Target: FERM domain-containing protein (the chain shown may be one domain of it): MTRTETLRVQRYLREKFGNEDFNVKERRPSDGTAEVLLDDEFIGVVYRDEDDGEVSFAFHMTILDMDLPSTS
Starting nanobody, numbered sequentially along the chain: EVQLVESGGGVVQPGGSLRLSCAASGSTISNSLMAWYRQAPGKQRELVALIFPDGFIRSADSVKGRFTISRVNAKDTVYLQMNSLRPEDTALYYCYMFAFLRGRAEDYWGQGTLVTVSS
Every structure and every binding outcome on this page is inferred from computed models; nothing here has been measured.

### Variant 1: Asp107→Ser

The template for this first variant is the starting nanobody. Asp107 sits late in CDR3, where it makes only marginal contact with two basic target residues, Arg27 and Arg28. The substitution keeps a small polar side chain but removes the negative charge.

The variant is predicted to impair binding, so the template stays as it was. The model gives no interface clear enough to read Ser107's contacts. A likely reason is charge: Asp can attract the two target arginines, even from the edge of the contact, and neutral Ser cannot do so to the same degree.

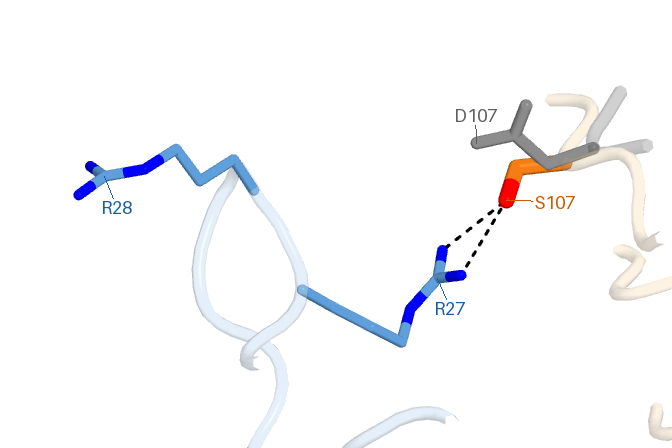
Close-up of Asp107→Ser on the nanobody, with the old side chain in gray, the new one in orange and target residues Arg27 and Arg28 in blue. In every panel, a dashed line is a polar contact in that particular model; the text follows the consensus of the predictions, so the two can differ.

### Variant 2: Arg102→Leu and Asp107→His

Both substitutions fall in CDR3. In the template, Arg102 reaches a different part of the target from Asp107: it hydrogen-bonds to the backbone of target Met66, lies against that residue, and forms a salt bridge with target Asp67. Asp107 is again the residue at the edge of target Arg27 and Arg28.

Together the changes are expected to reduce affinity, and the template is kept. Neither new residue has a reliably modelled position. Leu102 can form neither a salt bridge nor a side-chain hydrogen bond, which may explain part of the loss, but the two effects cannot be separated here.

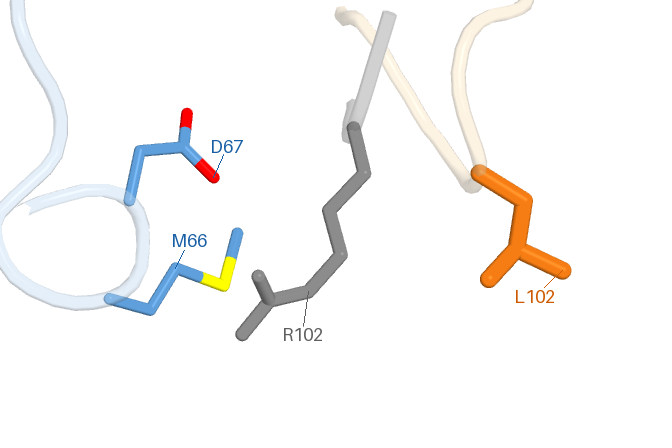
Close-up of Arg102→Leu, laid onto the earlier design's pose, with target residues Met66 and Asp67.

### Variant 3: Phe100→Leu

Phe100 is a CDR3 residue whose ring rests against target Phe42 and Thr62. The substitution keeps the side chain hydrophobic but makes it smaller and removes the aromatic ring.

This single change is predicted to impair binding, and the template does not move. The new contacts cannot be read with confidence. The probable cause is lost aromatic surface: Leu has less to offer a neighbour like target Phe42.

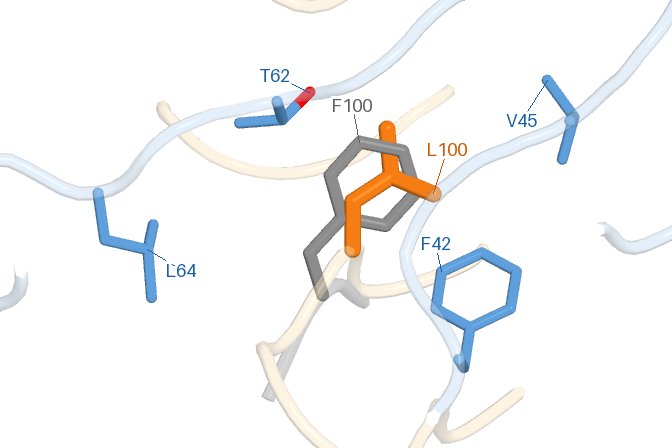
Close-up of Phe100→Leu, with target residues Phe42, Val45, Thr62 and Leu64.

### Variant 4: Ala105→Pro

Ala105 lies further along CDR3, its small side chain against target Phe42. Proline is also nonpolar and not much larger, but its ring restricts the backbone.

The variant is expected to reduce affinity, leaving the template unchanged. No dependable set of contacts emerges for Pro105. Since the side chain remains small and nonpolar, the loop's backbone is the likelier source of trouble: proline may not tolerate the shape that Ala105 allows.

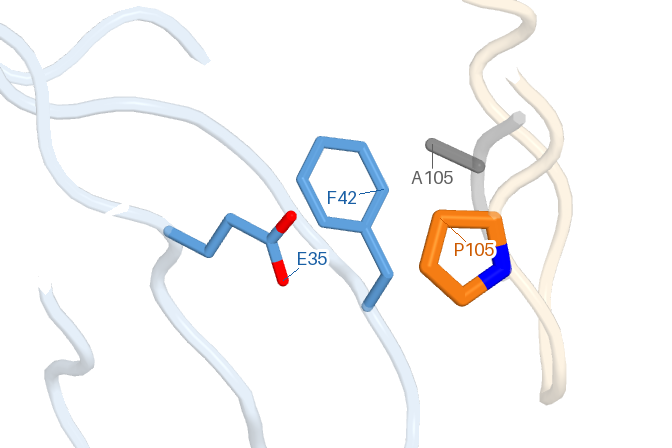
Close-up of Ala105→Pro, with target residues Glu35 and Phe42.

### Variant 5: Arg58→His

In CDR2, Arg58 lies against target Tyr47 and Asp49 and forms a salt bridge with Asp49. Histidine is shorter and mostly uncharged at neutral pH.

Binding is predicted to be impaired, and the template is retained. His58 has no confidently placed contacts. Its weaker positive charge probably makes it a poorer partner than Arg for this acidic stretch of the target.

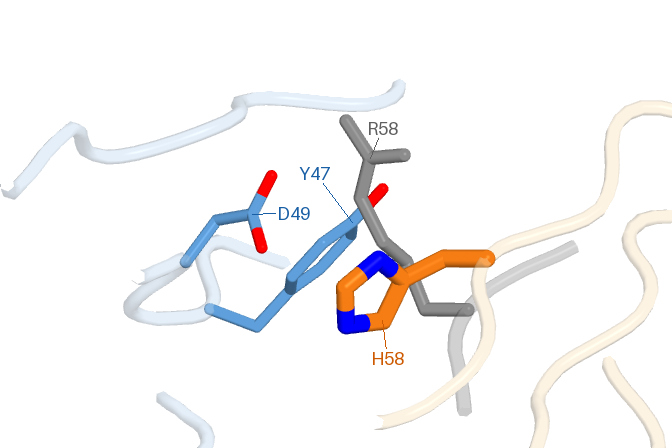
Close-up of Arg58→His, with target residues Tyr47 and Asp49.

### Variant 6: Phe52→Leu, Phe56→Tyr, Tyr96→Asp and Arg104→Thr

Two substitutions are in CDR2 and two in CDR3. Phe52 lies against target Val45 and His60, and Phe56 against His60. Tyr96 hydrogen-bonds to target Arg27, while Arg104 only grazes target Phe42.

The combination is expected to enhance affinity, and it becomes the new template. Leu52 now meets target Tyr47 and His60, and Tyr56 moves to Tyr47. Asp96 forms salt bridges with both target Arg27 and Arg28; Thr104 remains marginal. Elsewhere, the binder's Arg58 loses its salt bridge with target Asp49. Placing a negative charge before two arginines is a plausible source of the gain, though four changes arrived together and none can be credited alone.

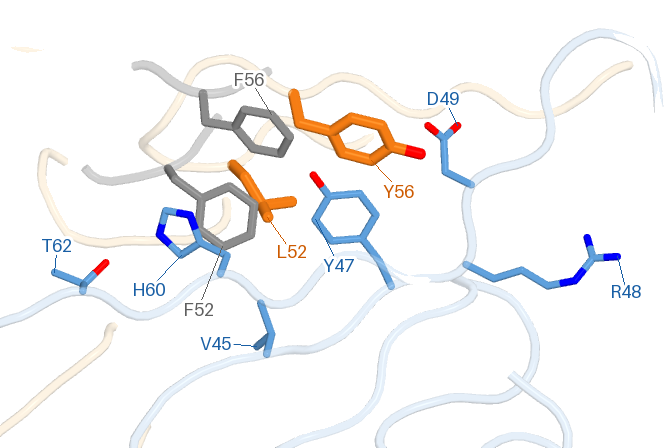
Close-up of Phe52→Leu and Phe56→Tyr, with target residues Val45, Tyr47, Arg48, Asp49, His60 and Thr62.

### Variant 7: Leu52→Val, Pro53→Glu, Leu101→Ile and Gly103→Asp

In the updated template, Leu52 touches target Tyr47 and His60, and its CDR2 neighbour Pro53 also lies against His60. In CDR3, Leu101 has slight contact with target Leu64, and Gly103 pairs backbone to backbone with target Phe42 through a hydrogen bond.

Affinity is expected to fall sharply, so the template is not replaced. None of the four new residues can be placed reliably. One possible contributor is Asp103, because glycine permits backbone shapes that residues with side chains do not, but the data cannot apportion the loss.

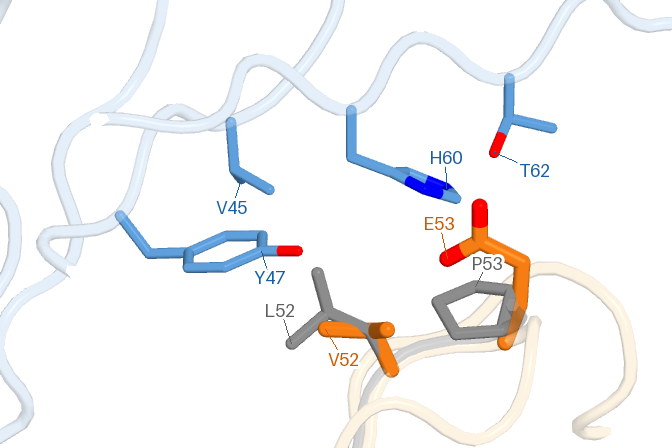
Close-up of Pro53→Glu and Leu52→Val, laid onto the earlier design's pose, with target residues Val45, Tyr47, His60 and Thr62.

### Variant 8: Tyr56→Phe and Phe98→Leu

Tyr56, in CDR2, lies against target Tyr47. Phe98, in CDR3, covers target Arg27, Glu35 and Phe42. One substitution removes a hydroxyl group; the other replaces a ring with a smaller aliphatic side chain.

The pair is predicted to impair binding, and the template stands. Phe56 keeps its contact with target Tyr47. Leu98, by contrast, has only slight contact with Arg27, Glu35 and Val45, and no longer meets Phe42. Its smaller, non-aromatic side chain may be the weak point, but this variant alone cannot show which change is responsible.

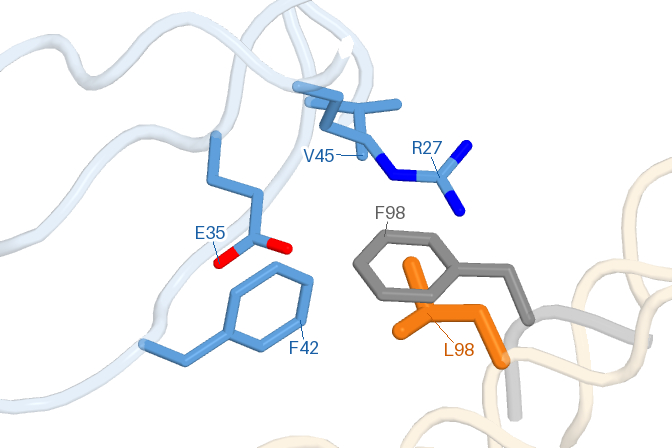
Close-up of Phe98→Leu, with target residues Arg27, Glu35, Phe42 and Val45.

### Variant 9: Tyr56→Phe

This variant makes one half of the previous pair on its own. Tyr56 still starts from its contact with target Tyr47, with no hydrogen bond to the target through its hydroxyl.

Here the substitution is expected to enhance affinity, and it is carried into the template. Phe56 touches target Asp49 as well as Tyr47. Nearby, the binder's Asp54 gains a hydrogen bond to target Tyr47, and its Arg58 gains one to the backbone of target Arg48. Removing a hydroxyl that had no partner on the target may help. The comparison also clarifies Variant 8: with Tyr56→Phe favorable by itself, the predicted harm there traces to Phe98→Leu.

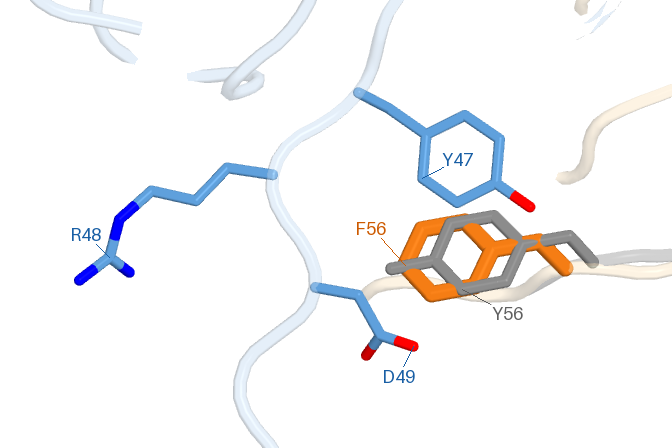
Close-up of Tyr56→Phe, with target residues Tyr47, Arg48 and Asp49.

### Variant 10: Leu101→Val

Leu101, near the middle of CDR3, has only a slight contact with target Leu64. Valine is also hydrophobic, but one carbon smaller.

The variant is predicted to impair binding severely, and the template remains in place. No trustworthy contacts are available for Val101. So slight a contact does not explain so large a drop. Leu101 may matter more to the loop itself than to the target, but the model does not settle this.

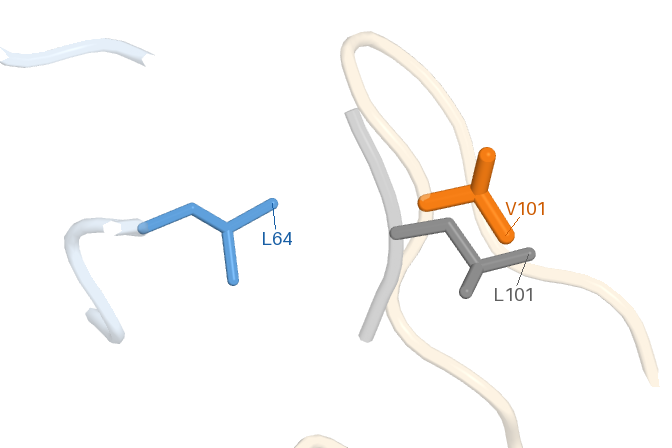
Close-up of Leu101→Val, with target residue Leu64.

### Variant 11: Gly103→Lys and Ala105→Thr

Both CDR3 positions adjoin target Phe42: Gly103 through its backbone-to-backbone hydrogen bond, Ala105 through side-chain contact. The substitutions add a long, positively charged side chain and a small polar one.

A large loss of affinity is expected, so the template is left alone. The local contacts nevertheless look intact: Lys103 keeps the backbone hydrogen bond and adds contact with target Glu41, while Thr105 still touches Phe42. Elsewhere, the binder's Phe98 loses Phe42 and its Asp54 loses the hydrogen bond to Tyr47. The added bulk may have shifted these neighbours, though the contacts do not prove it.

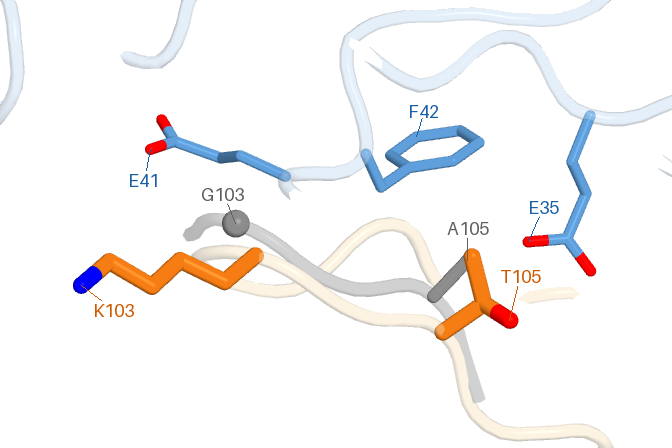
Close-up of Gly103→Lys and Ala105→Thr, with target residues Glu35, Glu41 and Phe42.

### Variant 12: Pro53→Arg and Asp107→Phe

Pro53, in CDR2, lies against target His60. Asp107 has a stronger role in the present template than it had at the start: it now forms salt bridges with target Arg27 and Arg28. The substitutions add a positive charge at one site and replace a negative charge with an aromatic ring at the other.

Binding is predicted to be badly impaired, and the template holds. Neither replacement has a clear modelled position. Phe107 cannot form Asp107's salt bridges, a likely part of the cost, although Arg53 may contribute too.

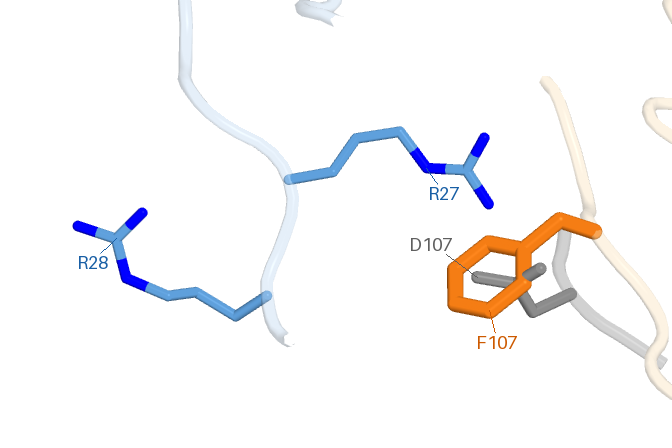
Close-up of Asp107→Phe, with target residues Arg27 and Arg28.

### Variant 13: Leu52→Ile and Arg102→Thr

In the current template, Leu52 lies against target Tyr47. Arg102 still hydrogen-bonds to the backbone of Met66 and forms its salt bridge with Asp67. The CDR2 change rearranges a hydrophobic side chain of the same size; the CDR3 change trades a long charged one for a short polar one.

The pair is predicted to improve binding and becomes the template. Ile52 touches target His60 as well as Tyr47. Thr102 gives up the salt bridge and the link to Met66, but hydrogen-bonds to Asp67 and rests against it. A small polar residue may therefore suffice beside Asp67, yet the gain cannot be assigned to either substitution.

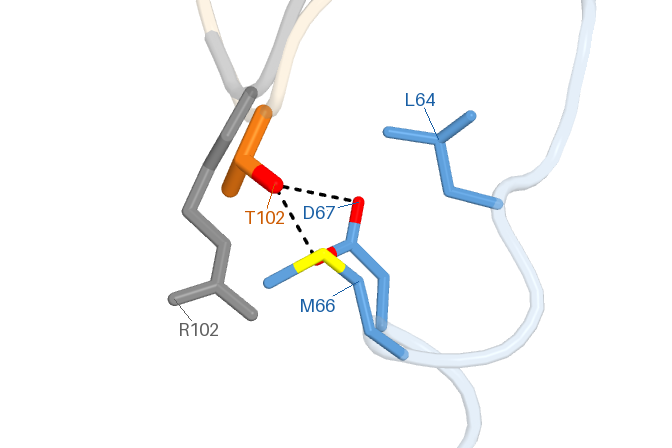
Close-up of Arg102→Thr, with target residues Leu64, Met66 and Asp67.

### Variant 14: Leu33→Ile, Arg58→Phe, Gly103→Pro and Asp107→Gly

Leu33, in CDR1, has slight contact with target Arg27 and Thr33. Arg58 now uses its side chain to hydrogen-bond to the backbone of target Asp31 and Arg48. Gly103 retains its backbone pairing with Phe42, and Asp107 its salt bridges with Arg27 and Arg28.

The combination is expected to reduce affinity greatly; the template is unchanged. All four new residues lack a dependable pose. Phe58 cannot make side-chain hydrogen bonds and Gly107 has no charge, so lost polar interactions are a reasonable suspicion, without isolating any one change.

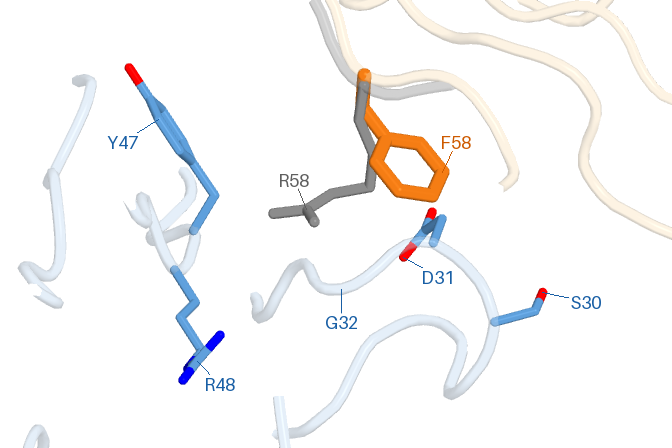
Close-up of Arg58→Phe, laid onto the earlier design's pose, with target residues Ser30, Asp31, Gly32, Tyr47 and Arg48.

### Variant 15: Ile52→Phe, Arg58→Lys, Asp96→Tyr and Thr104→Arg

Ile52 touches target Tyr47 and His60, and Arg58 hydrogen-bonds to the backbone of Asp31 and Arg48. Asp96 forms salt bridges with Arg27 and Arg28, while Thr104 just reaches Phe42. Three of the replacements restore residues of the starting nanobody; Lys58 is new.

The variant is predicted to impair binding severely, and the template is kept. Phe52 gains contact with Val45 while keeping Tyr47 and His60. Lys58 keeps only the hydrogen bond to Arg48's backbone. Tyr96 hydrogen-bonds to Arg27 and lies against it, but has no negative charge for the arginine pair, a probable contributor. More contact at position 52 does not rescue the combination.

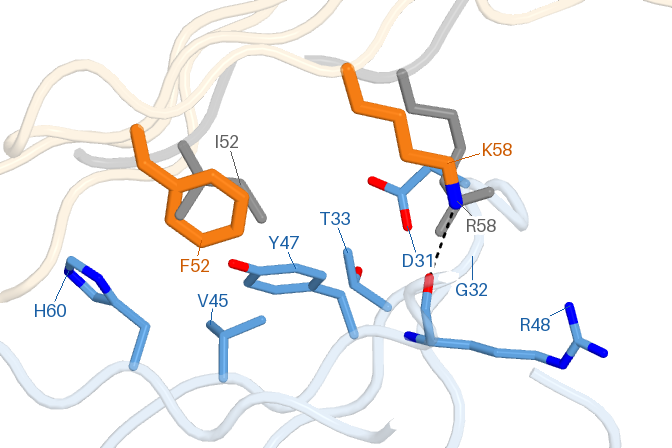
Close-up of Ile52→Phe and Arg58→Lys, with target residues Asp31, Gly32, Thr33, Val45, Tyr47, Arg48 and His60.

### Variant 16: Phe56→Val, Phe98→Glu, Thr102→Tyr and Asp107→Gln

Phe56 lies against target Tyr47 and Asp49, and Phe98 against Arg27, Glu35 and Phe42. Thr102 hydrogen-bonds to Asp67, and Asp107 is paired with Arg27 and Arg28.

A steep drop in affinity is expected, so the template carries on. None of the replacements shows readable contacts. Two aromatic rings disappear, and a charged Glu98 is a poor match for the hydrophobic face of Phe42. That may account for some of the loss, but four simultaneous changes prevent a firm assignment.

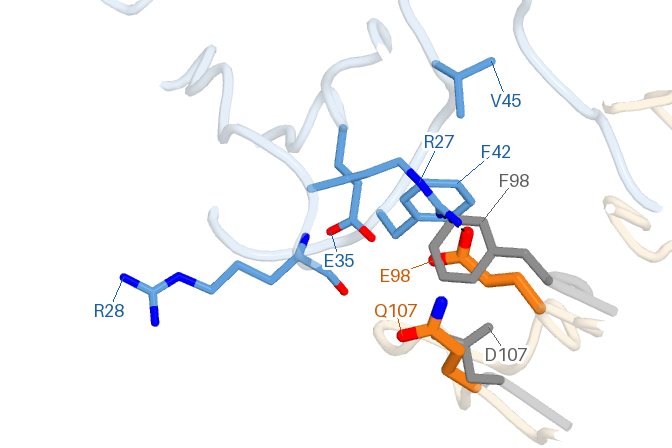
Close-up of Phe98→Glu and Asp107→Gln, with target residues Arg27, Arg28, Glu35, Phe42 and Val45.

### Variant 17: Phe98→Val and Gly103→His

Phe98 still covers target Arg27, Glu35 and Phe42, and Gly103 still hydrogen-bonds backbone to backbone with Phe42. Valine is hydrophobic but much smaller than Phe; histidine puts a ring where there was no side chain.

Binding is predicted to be strongly impaired, and the template is not updated. The model offers no clear contacts for either residue. Val98 probably leaves part of the surface around Phe42 uncovered, but the influence of His103 cannot be excluded.

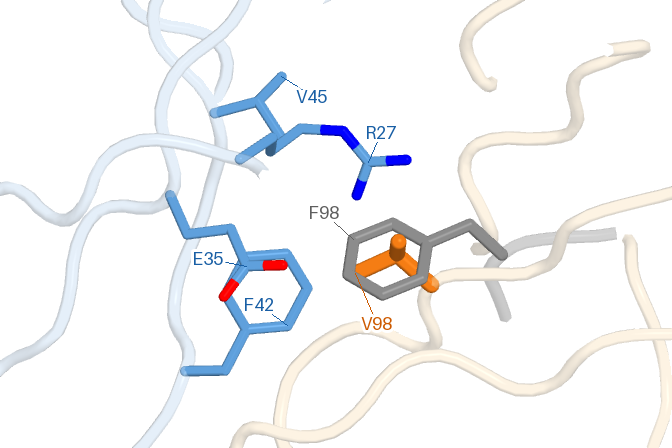
Close-up of Phe98→Val, with target residues Arg27, Glu35, Phe42 and Val45.

### Variant 18: Asn31→His, Ile52→Gly, Arg58→Lys and Phe98→Ser

Asn31, in CDR1, rests against target Thr62 and Leu64. Ile52 touches Tyr47 and His60, Arg58 hydrogen-bonds to the backbone of Asp31 and Arg48, and Phe98 covers Arg27, Glu35 and Phe42.

Together these substitutions are expected to reduce affinity by a wide margin, and the template survives. No new contact can be read confidently. Gly52 and Ser98 remove most of the hydrophobic surface at two positions, a likely but unisolated cause.

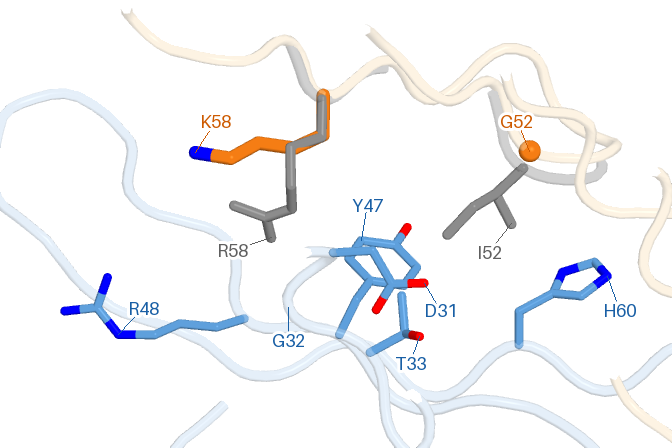
Close-up of Arg58→Lys and Ile52→Gly, laid onto the earlier design's pose, with target residues Asp31, Gly32, Thr33, Tyr47, Arg48 and His60.

### Variant 19: Asp54→Asn

Asp54, in CDR2, hydrogen-bonds to target Tyr47 and lies against it. Asparagine is nearly the same size and still polar, but carries no charge.

Predicted binding is essentially unchanged, and the template is retained. Asn54 keeps the hydrogen bond to Tyr47 but loses some of the surrounding contact. The negative charge itself therefore seems to matter little here.

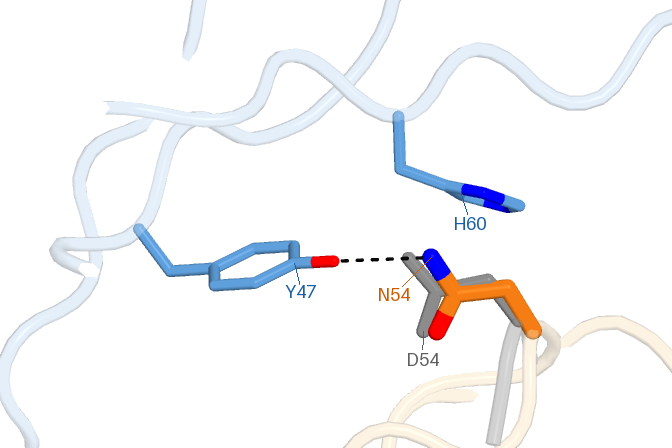
Close-up of Asp54→Asn, with target residues Tyr47 and His60.

### The best design and what this target wants

The overall best is the template set by Variant 13. Compared with the starting nanobody, it carries Phe52→Ile, Tyr96→Asp, Arg102→Thr and Arg104→Thr; position 56 went to Tyr and returned to Phe. It is predicted to bind far better than the start, although its modelled interface is only moderately certain.

Final design: EVQLVESGGGVVQPGGSLRLSCAASGSTISNSLMAWYRQAPGKQRELVALIIPDGFIRSADSVKGRFTISRVNAKDTVYLQMNSLRPEDTALYYCDMFAFLTGTAEDYWGQGTLVTVSS

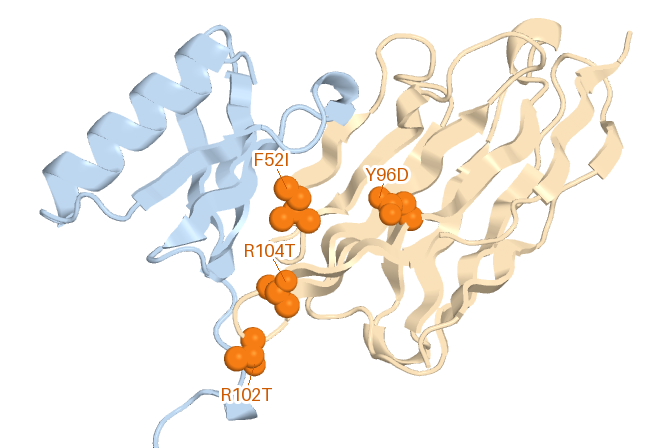
The whole final complex, with the target in pale blue, the binder in pale orange and the side chains that differ from the start shown as orange spheres.

The predictions favor negative charge in CDR3 facing target Arg27 and Arg28. Asp107 is the better supported case: Ser alone is unfavorable, and every other replacement appears in a losing combination. Asp96 fits the same pattern, but was only tested alongside other changes.

Around target Phe42, they favor aromatic side chains at binder positions 98 and 100. Leu is unfavorable at both, and smaller or charged residues at 98 occur only in losing combinations. Gly103 and Ala105 are best left alone: Pro105 is harmful by itself, while the position 103 changes were never isolated. Leu101 also deserves caution, since even Val is strongly unfavorable for reasons the contacts do not reveal.

In CDR2, Phe56 is preferred over Tyr beside target Tyr47 and Asp49. Position 52 appears to suit a medium-sized hydrophobic residue such as Ile near Tyr47 and His60, though that rests on combined changes. Arg58 should stay: His alone is unfavorable, and Lys and Phe appear only in losing groups. Position 54 accepts Asp or Asn, both able to hydrogen-bond to Tyr47.

Beside target Asp67, a small polar Thr102 can evidently replace Arg in a favorable combination, so a salt bridge is not essential there. The broad lesson is to match the arginine pair with acid, cover Phe42 with aromatic rings, and avoid disturbing the CDR3 backbone. Counting contacts alone is a poor guide, as Variants 11 and 15 show.